Side-chain substitutions in a minibinder against a thioredoxin domain-containing protein

The starting design was an 85-residue minibinder that rested mainly by its first helix on a thioredoxin domain-containing protein from Bacillaceae. All structures and binding effects described here were inferred by computation rather than observed.

Target sequence: MNSIKQLEQEIENKEKELMSIKQELAALRKQHPSFTVKDYTLTNTEGEKVLLSELFGEKNELIVIHNMGKSCSYCTLWADGFIGFTHHLENKAAFVLTSPDDFQTLSDFSKEREWTFKSVSTNGTTFKEDLGFKNKEGFWPGVSILLKDKDGTITHYSKAAFGPGDDYCSIWSLFELLPEGSGAWGPKHSYGE

Starting binder sequence: GSDFSDDPGGDLIAERFARHFLRKMKAIAKKDPELVKEIEDILNNLDHLLARILYQIFKKEEPKNIEDVKKAIAEARKKLEEARQ

Backbone model:
Amino acid sequence: MNSIKQLEQEIENKEKELMSIKQELAALRKQHPSFTVKDYTLTNTEGEKVLLSELFGEKNELIVIHNMGKSCSYCTLWADGFIGFTHHLENKAAFVLTSPDDFQTLSDFSKEREWTFKSVSTNGTTFKEDLGFKNKEGFWPGVSILLKDKDGTITHYSKAAFGPGDDYCSIWSLFELLPEGSGAWGPKHSYGE
Amino acid sequence: GSDFSDDPGGDLIAERFARHFLRKMKAIAKKDPELVKEIEDILNNLDHLLARILYQIFKKEEPKNIEDVKKAIAEARKKLEEARQ
């Protein structure tokens, strides 16, 4: 009789625990010392050079997605997920996806994916390496939060790594409710025969 | 400047992906109990070094069938042995 109540209570307790841990994690990420970021020259999807400072537009906060390029189906999954949130995100902060692909590859791919947010190529720059999303082993996926002050100085405020089961791609949490979780499933650019 | 410049962030990312790929490989191999047990042993003993090795292997080619799973595990074990010497 009480086994269902006990299960529901345990689930509730775990959810409360998880919420508390996520709050602590967010606070810890903000404790990293901020540092000044160069005003890099990047390339937009039309092949035009743009300054990092220009990507803020009228905002003083910029969400930077570190995509690993067209060849990464997992990165494409995360990016596709942001399509539905673009107008919500851009109401709160500036938002940009960065890719190490050249601008033409990025342009063609973003059009193919119908991405609704801005994208820029970091090809030929040290942007990803300097922000910690490229090393000798290659590119790494995640997000950086950049701030711009009244003097135009850009600082790094916080960052987080991406990976299956994170908070930045909700499909994984939905799949964990299925009998086998994600099982043998992995994202592809298209699901064909 | 960056906290990801050398290793700590990469270890976390590699571990998340390695665990995901290991679980995927376990699902692919579910009809082979010996292979499943081997994958479970790897999951239970996964450290940052092994996670980075697995991540690099999977970045090249994701396993699609049991033969790919066996090949990936063999390569990971060989690279791990080499790294410990």

Along the binder's first helix, Ile13 and Ala14 lay against target Trp140, while Phe17, His20 and Phe21 gathered around target Tyr74. The third helix met target Glu137 and Trp140. Each step was compared with the parent sequence, meaning the best design up to that point.

The first step changed binder Ala27 to Leu in the first helix, where alanine sat against target Gly183 and Ala184. Predicted binding strength was lower than for the parent sequence, so alanine stayed. Leucine touched only target Gly183, suggesting that a bulky side chain fitted poorly so close to this loop's backbone.

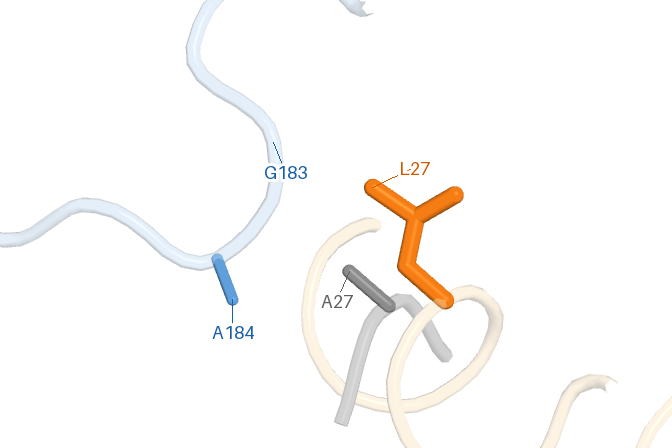
Binder Ala27 to Leu is shown with the old side chain in gray, the new one in orange, and target Gly183 and Ala184 in blue. Dashes in these pictures mark polar contacts in a single prediction; the text follows the consensus of the predictions, so the two can differ.

The next step paired Gly1 to Glu with Asp3 to Ala in the binder's opening loop. Gly1 had no lasting contact, and Asp3 grazed target Lys159. Modelled affinity was essentially unchanged, and neither substitution was kept. Neither new residue engaged the target, as might be expected near a loose chain end.

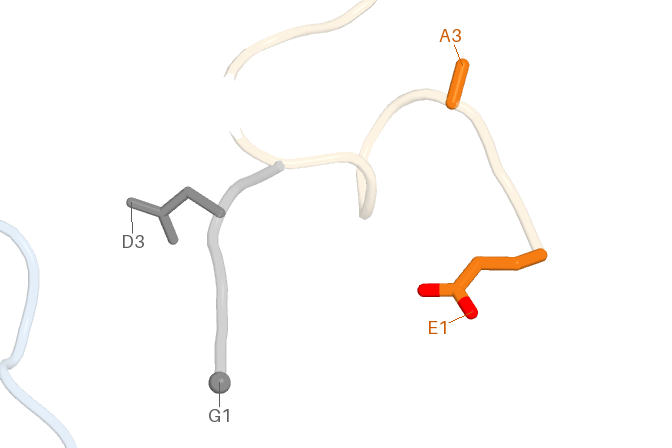
Binder Gly1 to Glu and Asp3 to Ala are shown with the old binder laid onto the new pose.

Binder Lys59 to Asn replaced a third-helix residue that hydrogen-bonded to the backbone of target Glu137. The computed outcome was a wash, and lysine remained. Asparagine lost the bond and only brushed target Met68, implying that the bond had contributed little.

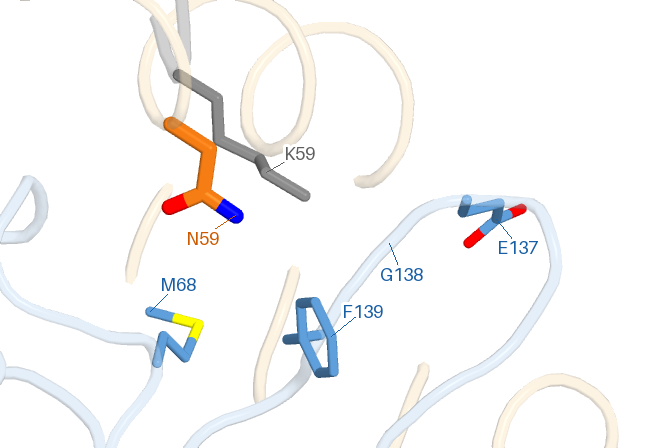
Binder Lys59 to Asn is shown with target Met68, Glu137 and Phe139.

Binder Asp3 to Glu lengthened the acidic side chain that skimmed target Lys159. The modelled complex was about equally stable, so the parent sequence stood. Glutamate found no steady partner, and binder Phe4 slipped away from target Phe133 and Lys159, apparently at little cost.

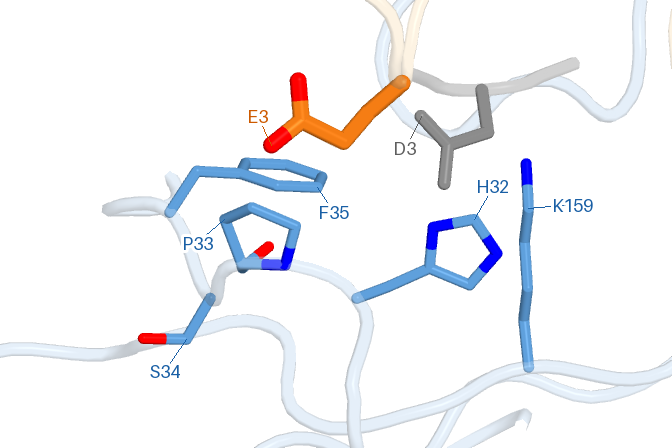
Binder Asp3 to Glu is shown with target Pro33, Phe35 and Lys159.

Binder Lys59 to Arg kept the positive charge on the residue bonded to the backbone of target Glu137. Predicted binding strength was level with the parent sequence, and the substitution was set aside. Arginine bonded to the backbone of target Phe139 instead, probably exchanging one minor interaction for another.

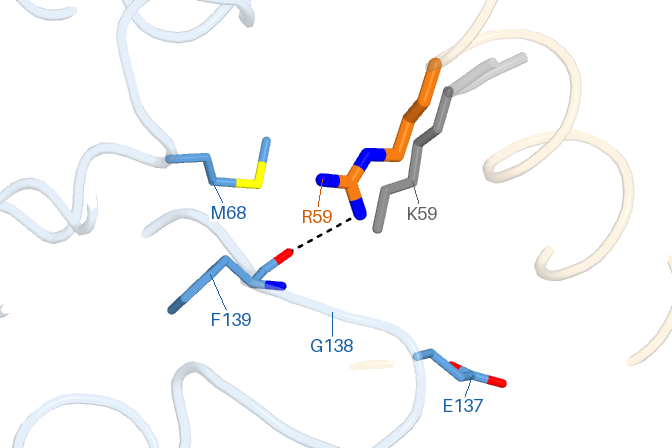
Binder Lys59 to Arg is shown with target Glu137, Gly138 and Phe139.

Binder Ser2 to Asp put a negative charge where serine had lightly touched target Lys159. Computed affinity stayed about the same, and serine was retained. Aspartate formed no lasting salt bridge, perhaps because the chain end was too mobile.

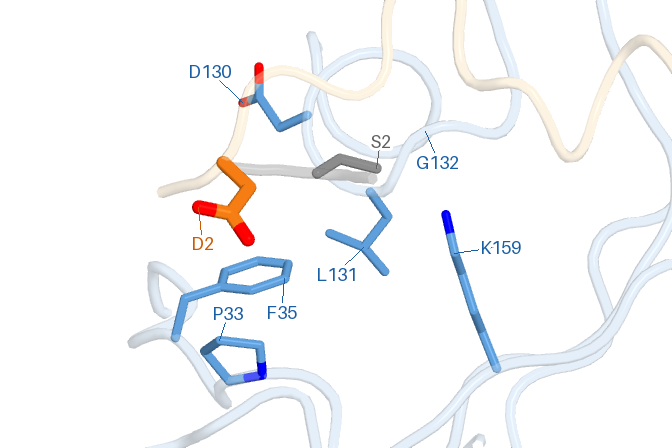
Binder Ser2 to Asp is shown with target Asp130, Gly132 and Lys159.

In the third helix, binder Gln56 to Met replaced a residue lying against target Glu137. The predicted result was neither gain nor loss, so glutamine stayed. Methionine kept that contact and also reached target Trp140, but the extra packing may have been too peripheral to matter.

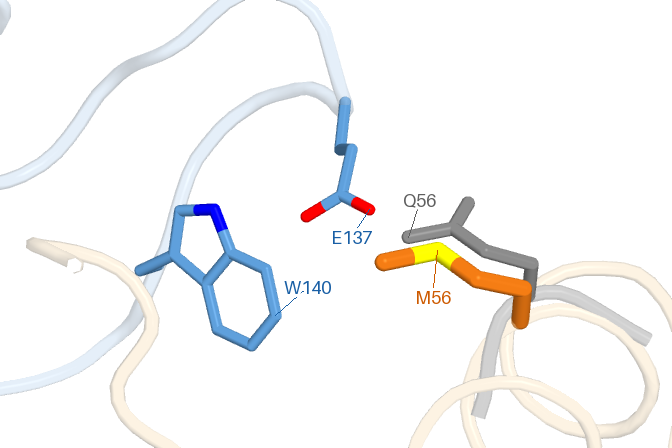
Binder Gln56 to Met is shown with target Glu137 and Trp140.

Binder Lys24 to Met altered a first-helix residue resting on target Ala184. Following this substitution, the complex was predicted to be more stable, and the variant became the parent sequence. Methionine touched the same residue, so the contacts alone did not explain the gain. Possibly it offered lysine's reach without the cost of partly burying a charge.

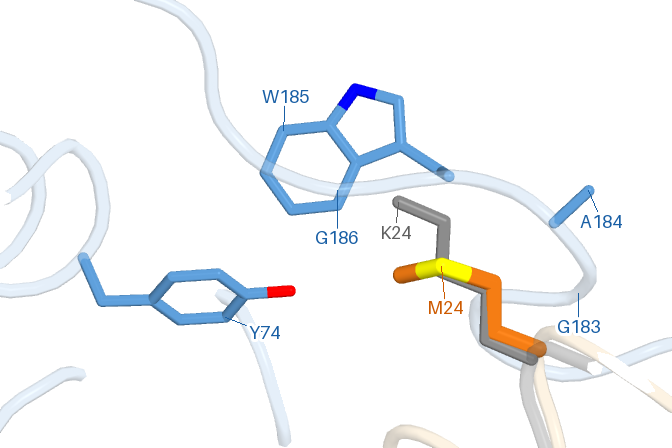
Binder Lys24 to Met is shown with target Tyr74, Ala184 and Trp185.

Binder Asp7 to Asn neutralized a loop residue in glancing contact with target Gly132 and Asn135. Modelled binding strength roughly matched the parent sequence, which was retained. Asparagine hydrogen-bonded to the backbone of target Gly132, while binder Glu62 lost its bond to target Tyr74. The similarly shaped amide seemed an adequate stand-in for the acid.

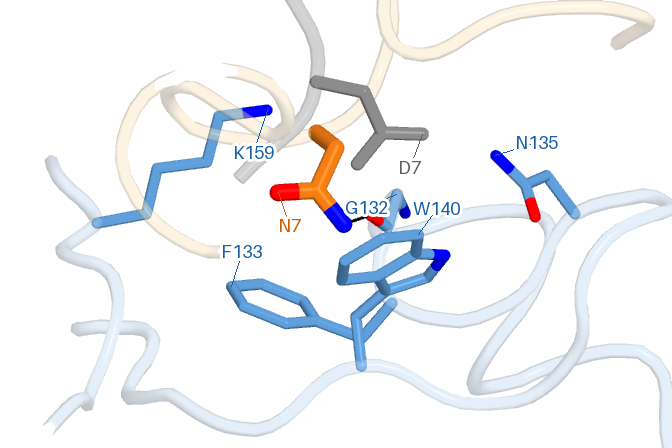
Binder Asp7 to Asn is shown with target Gly132, Phe133 and Asn135.

Binder Arg16 to Met changed a first-helix residue lying over target Gly163. Predicted affinity improved, and Met16 joined Met24 in the parent sequence. Methionine covered the same glycine, while target Tyr74 gained contact with binder Phe58 and lost its bond to binder Glu62. An uncharged side chain plausibly suited the flat surface at the glycine, though the distant shifts may also have mattered.

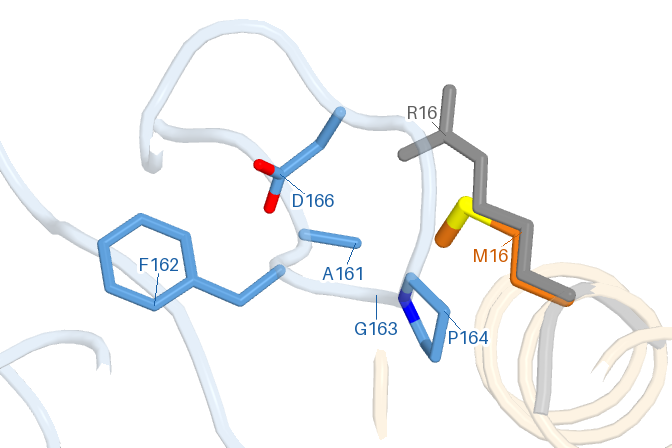
Binder Arg16 to Met is shown with target Ala161, Gly163 and Asp166.

Binder Gly9 to Leu and Gly10 to Ala came together near the start of the first helix. Gly9 had no regular partner, and Gly10 scarcely reached target Trp140. The computed outcome was a large gain, and both were carried forward. Leu9 settled against target Phe133 and Ala161, and Ala10 against target Trp140. In the preceding binder loop, Phe4 met target Glu137, and Ser5 hydrogen-bonded to target Asn135 and leaned on target Lys136. Replacing flexible glycines probably both steadied the helix and buried more nonpolar surface, but neither substitution could be credited separately.

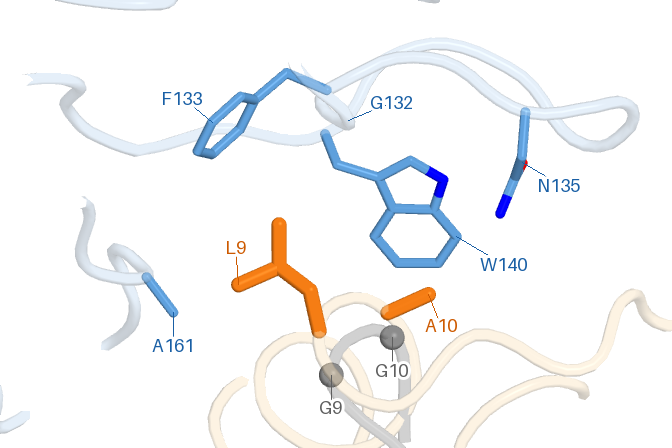
Binder Gly9 to Leu and Gly10 to Ala are shown with target Phe133, Trp140 and Ala161.

Binder Ile28 to Leu reshaped a first-helix side chain that just reached target Ala184. The modelled complex was about as stable as before, so isoleucine stayed. Leucine made fuller contact with that alanine, which seemingly added little at the rim of the interface.

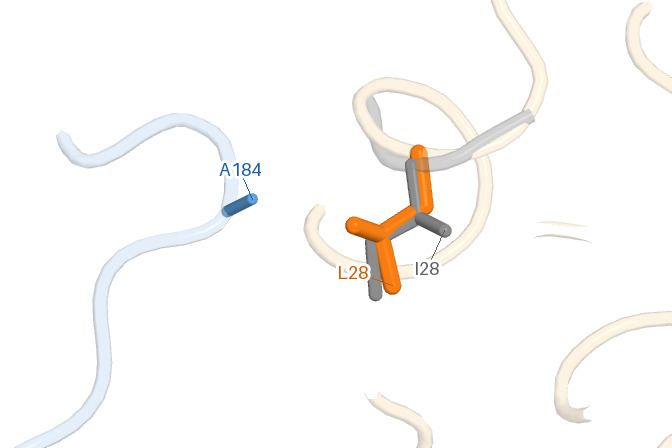
Binder Ile28 to Leu is shown with target Ala184.

Binder His20 to Leu replaced a ring that hydrogen-bonded to target Tyr74 and nestled among target Tyr74, Pro164 and Trp172. Predicted binding strength was on a par with the parent sequence, and histidine remained. Leucine kept these neighbors without the bond, while binder Glu62 bonded to the tyrosine, possibly compensating.

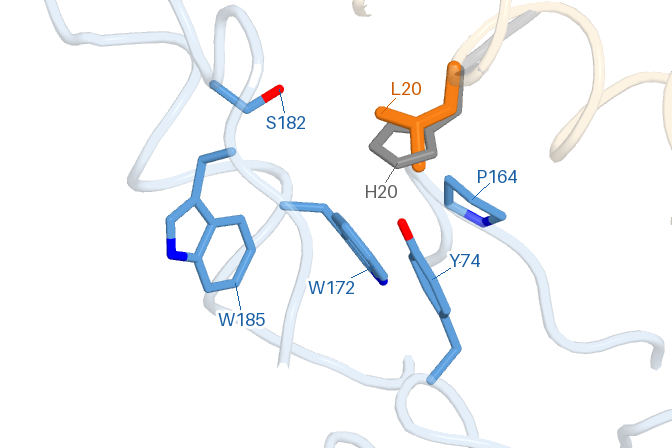
Binder His20 to Leu is shown with target Tyr74, Pro164 and Trp172.

Binder His20 to Phe put a nonpolar ring where histidine had met target Tyr74, Pro164 and Trp172. Computed affinity was effectively unchanged, and the substitution was dropped. The packing again survived, and binder Glu62 again supplied a bond to the tyrosine. Filling this site appeared to matter more than which of these residues filled it.

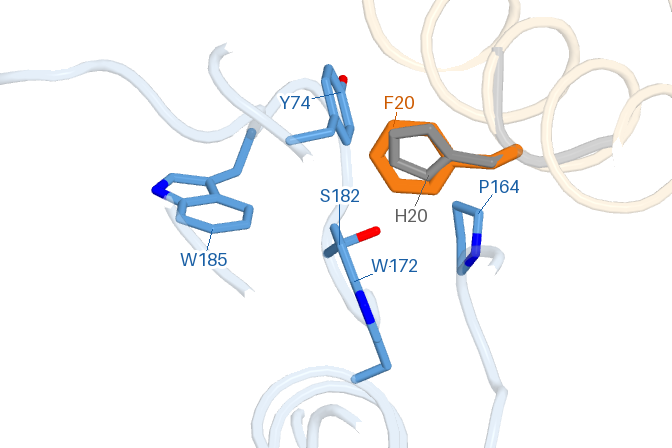
Binder His20 to Phe is shown with target Tyr74, Pro164 and Trp172.

Binder Asp7 to Thr altered a loop residue that by now hydrogen-bonded to target Asn135. The predicted outcome was a loss, and aspartate was kept. Threonine made no stable contact, binder Phe4 left target Glu137, and binder Ser5 let go of target Asn135 and Lys136. Since neutral asparagine had been tolerated, albeit in an earlier parent sequence, threonine's branched shape was a likelier cause than the missing charge.

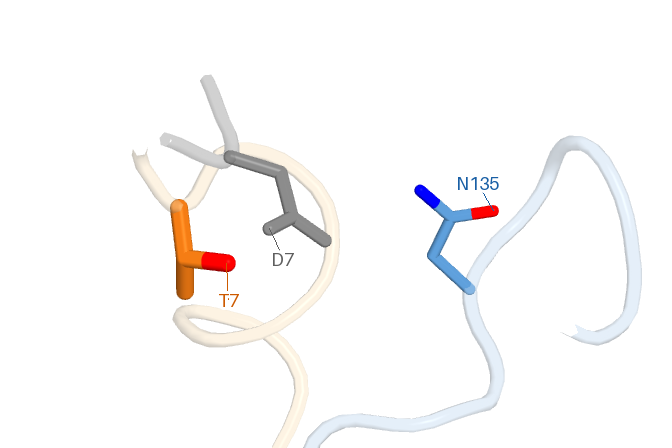
Binder Asp7 to Thr is shown with target Asn135.

The best design combined Gly9 to Leu, Gly10 to Ala, Arg16 to Met and Lys24 to Met. Its interface was modelled with confidence, and it was predicted to bind far better than the starting design.

Final binder sequence: GSDFSDDPLADLIAEMFARHFLRMMKAIAKKDPELVKEIEDILNNLDHLLARILYQIFKKEEPKNIEDVKKAIAEARKKLEEARQ

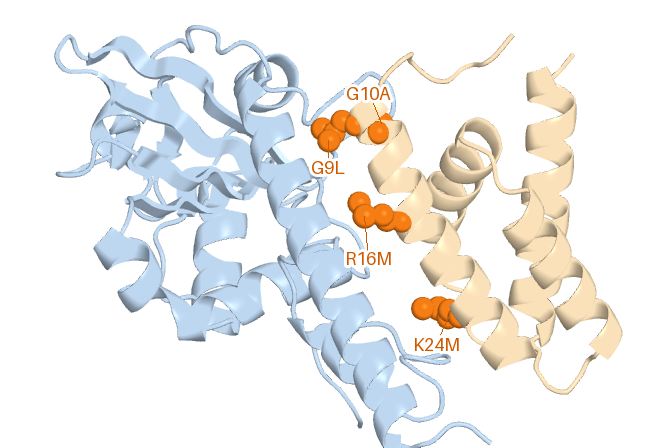
The whole final complex is shown with the target in pale blue, the binder in pale orange, and the side chains that differ from the start as orange spheres.

Against this target, the predictions favored a largely nonpolar face on the binder's first helix. That meant Leu9 and Ala10 together over target Phe133, Ala161 and Trp140, and methionine in place of positively charged residues at binder positions 16 and 24. Binder Ile13, Phe17, Phe21 and Tyr55 supplied further packing, and Arg52 a salt bridge to target Glu137, though none was varied. Binder position 20 accepted histidine, leucine or phenylalanine, while substitutions at the chain's start and at positions 28, 56 and 59 offered no clear benefit. The predictions favored keeping a small residue at binder position 27 and an aspartate-like hydrogen-bonding group at 7, and avoiding leucine at 27, threonine at 7 and paired glycines at 9 and 10.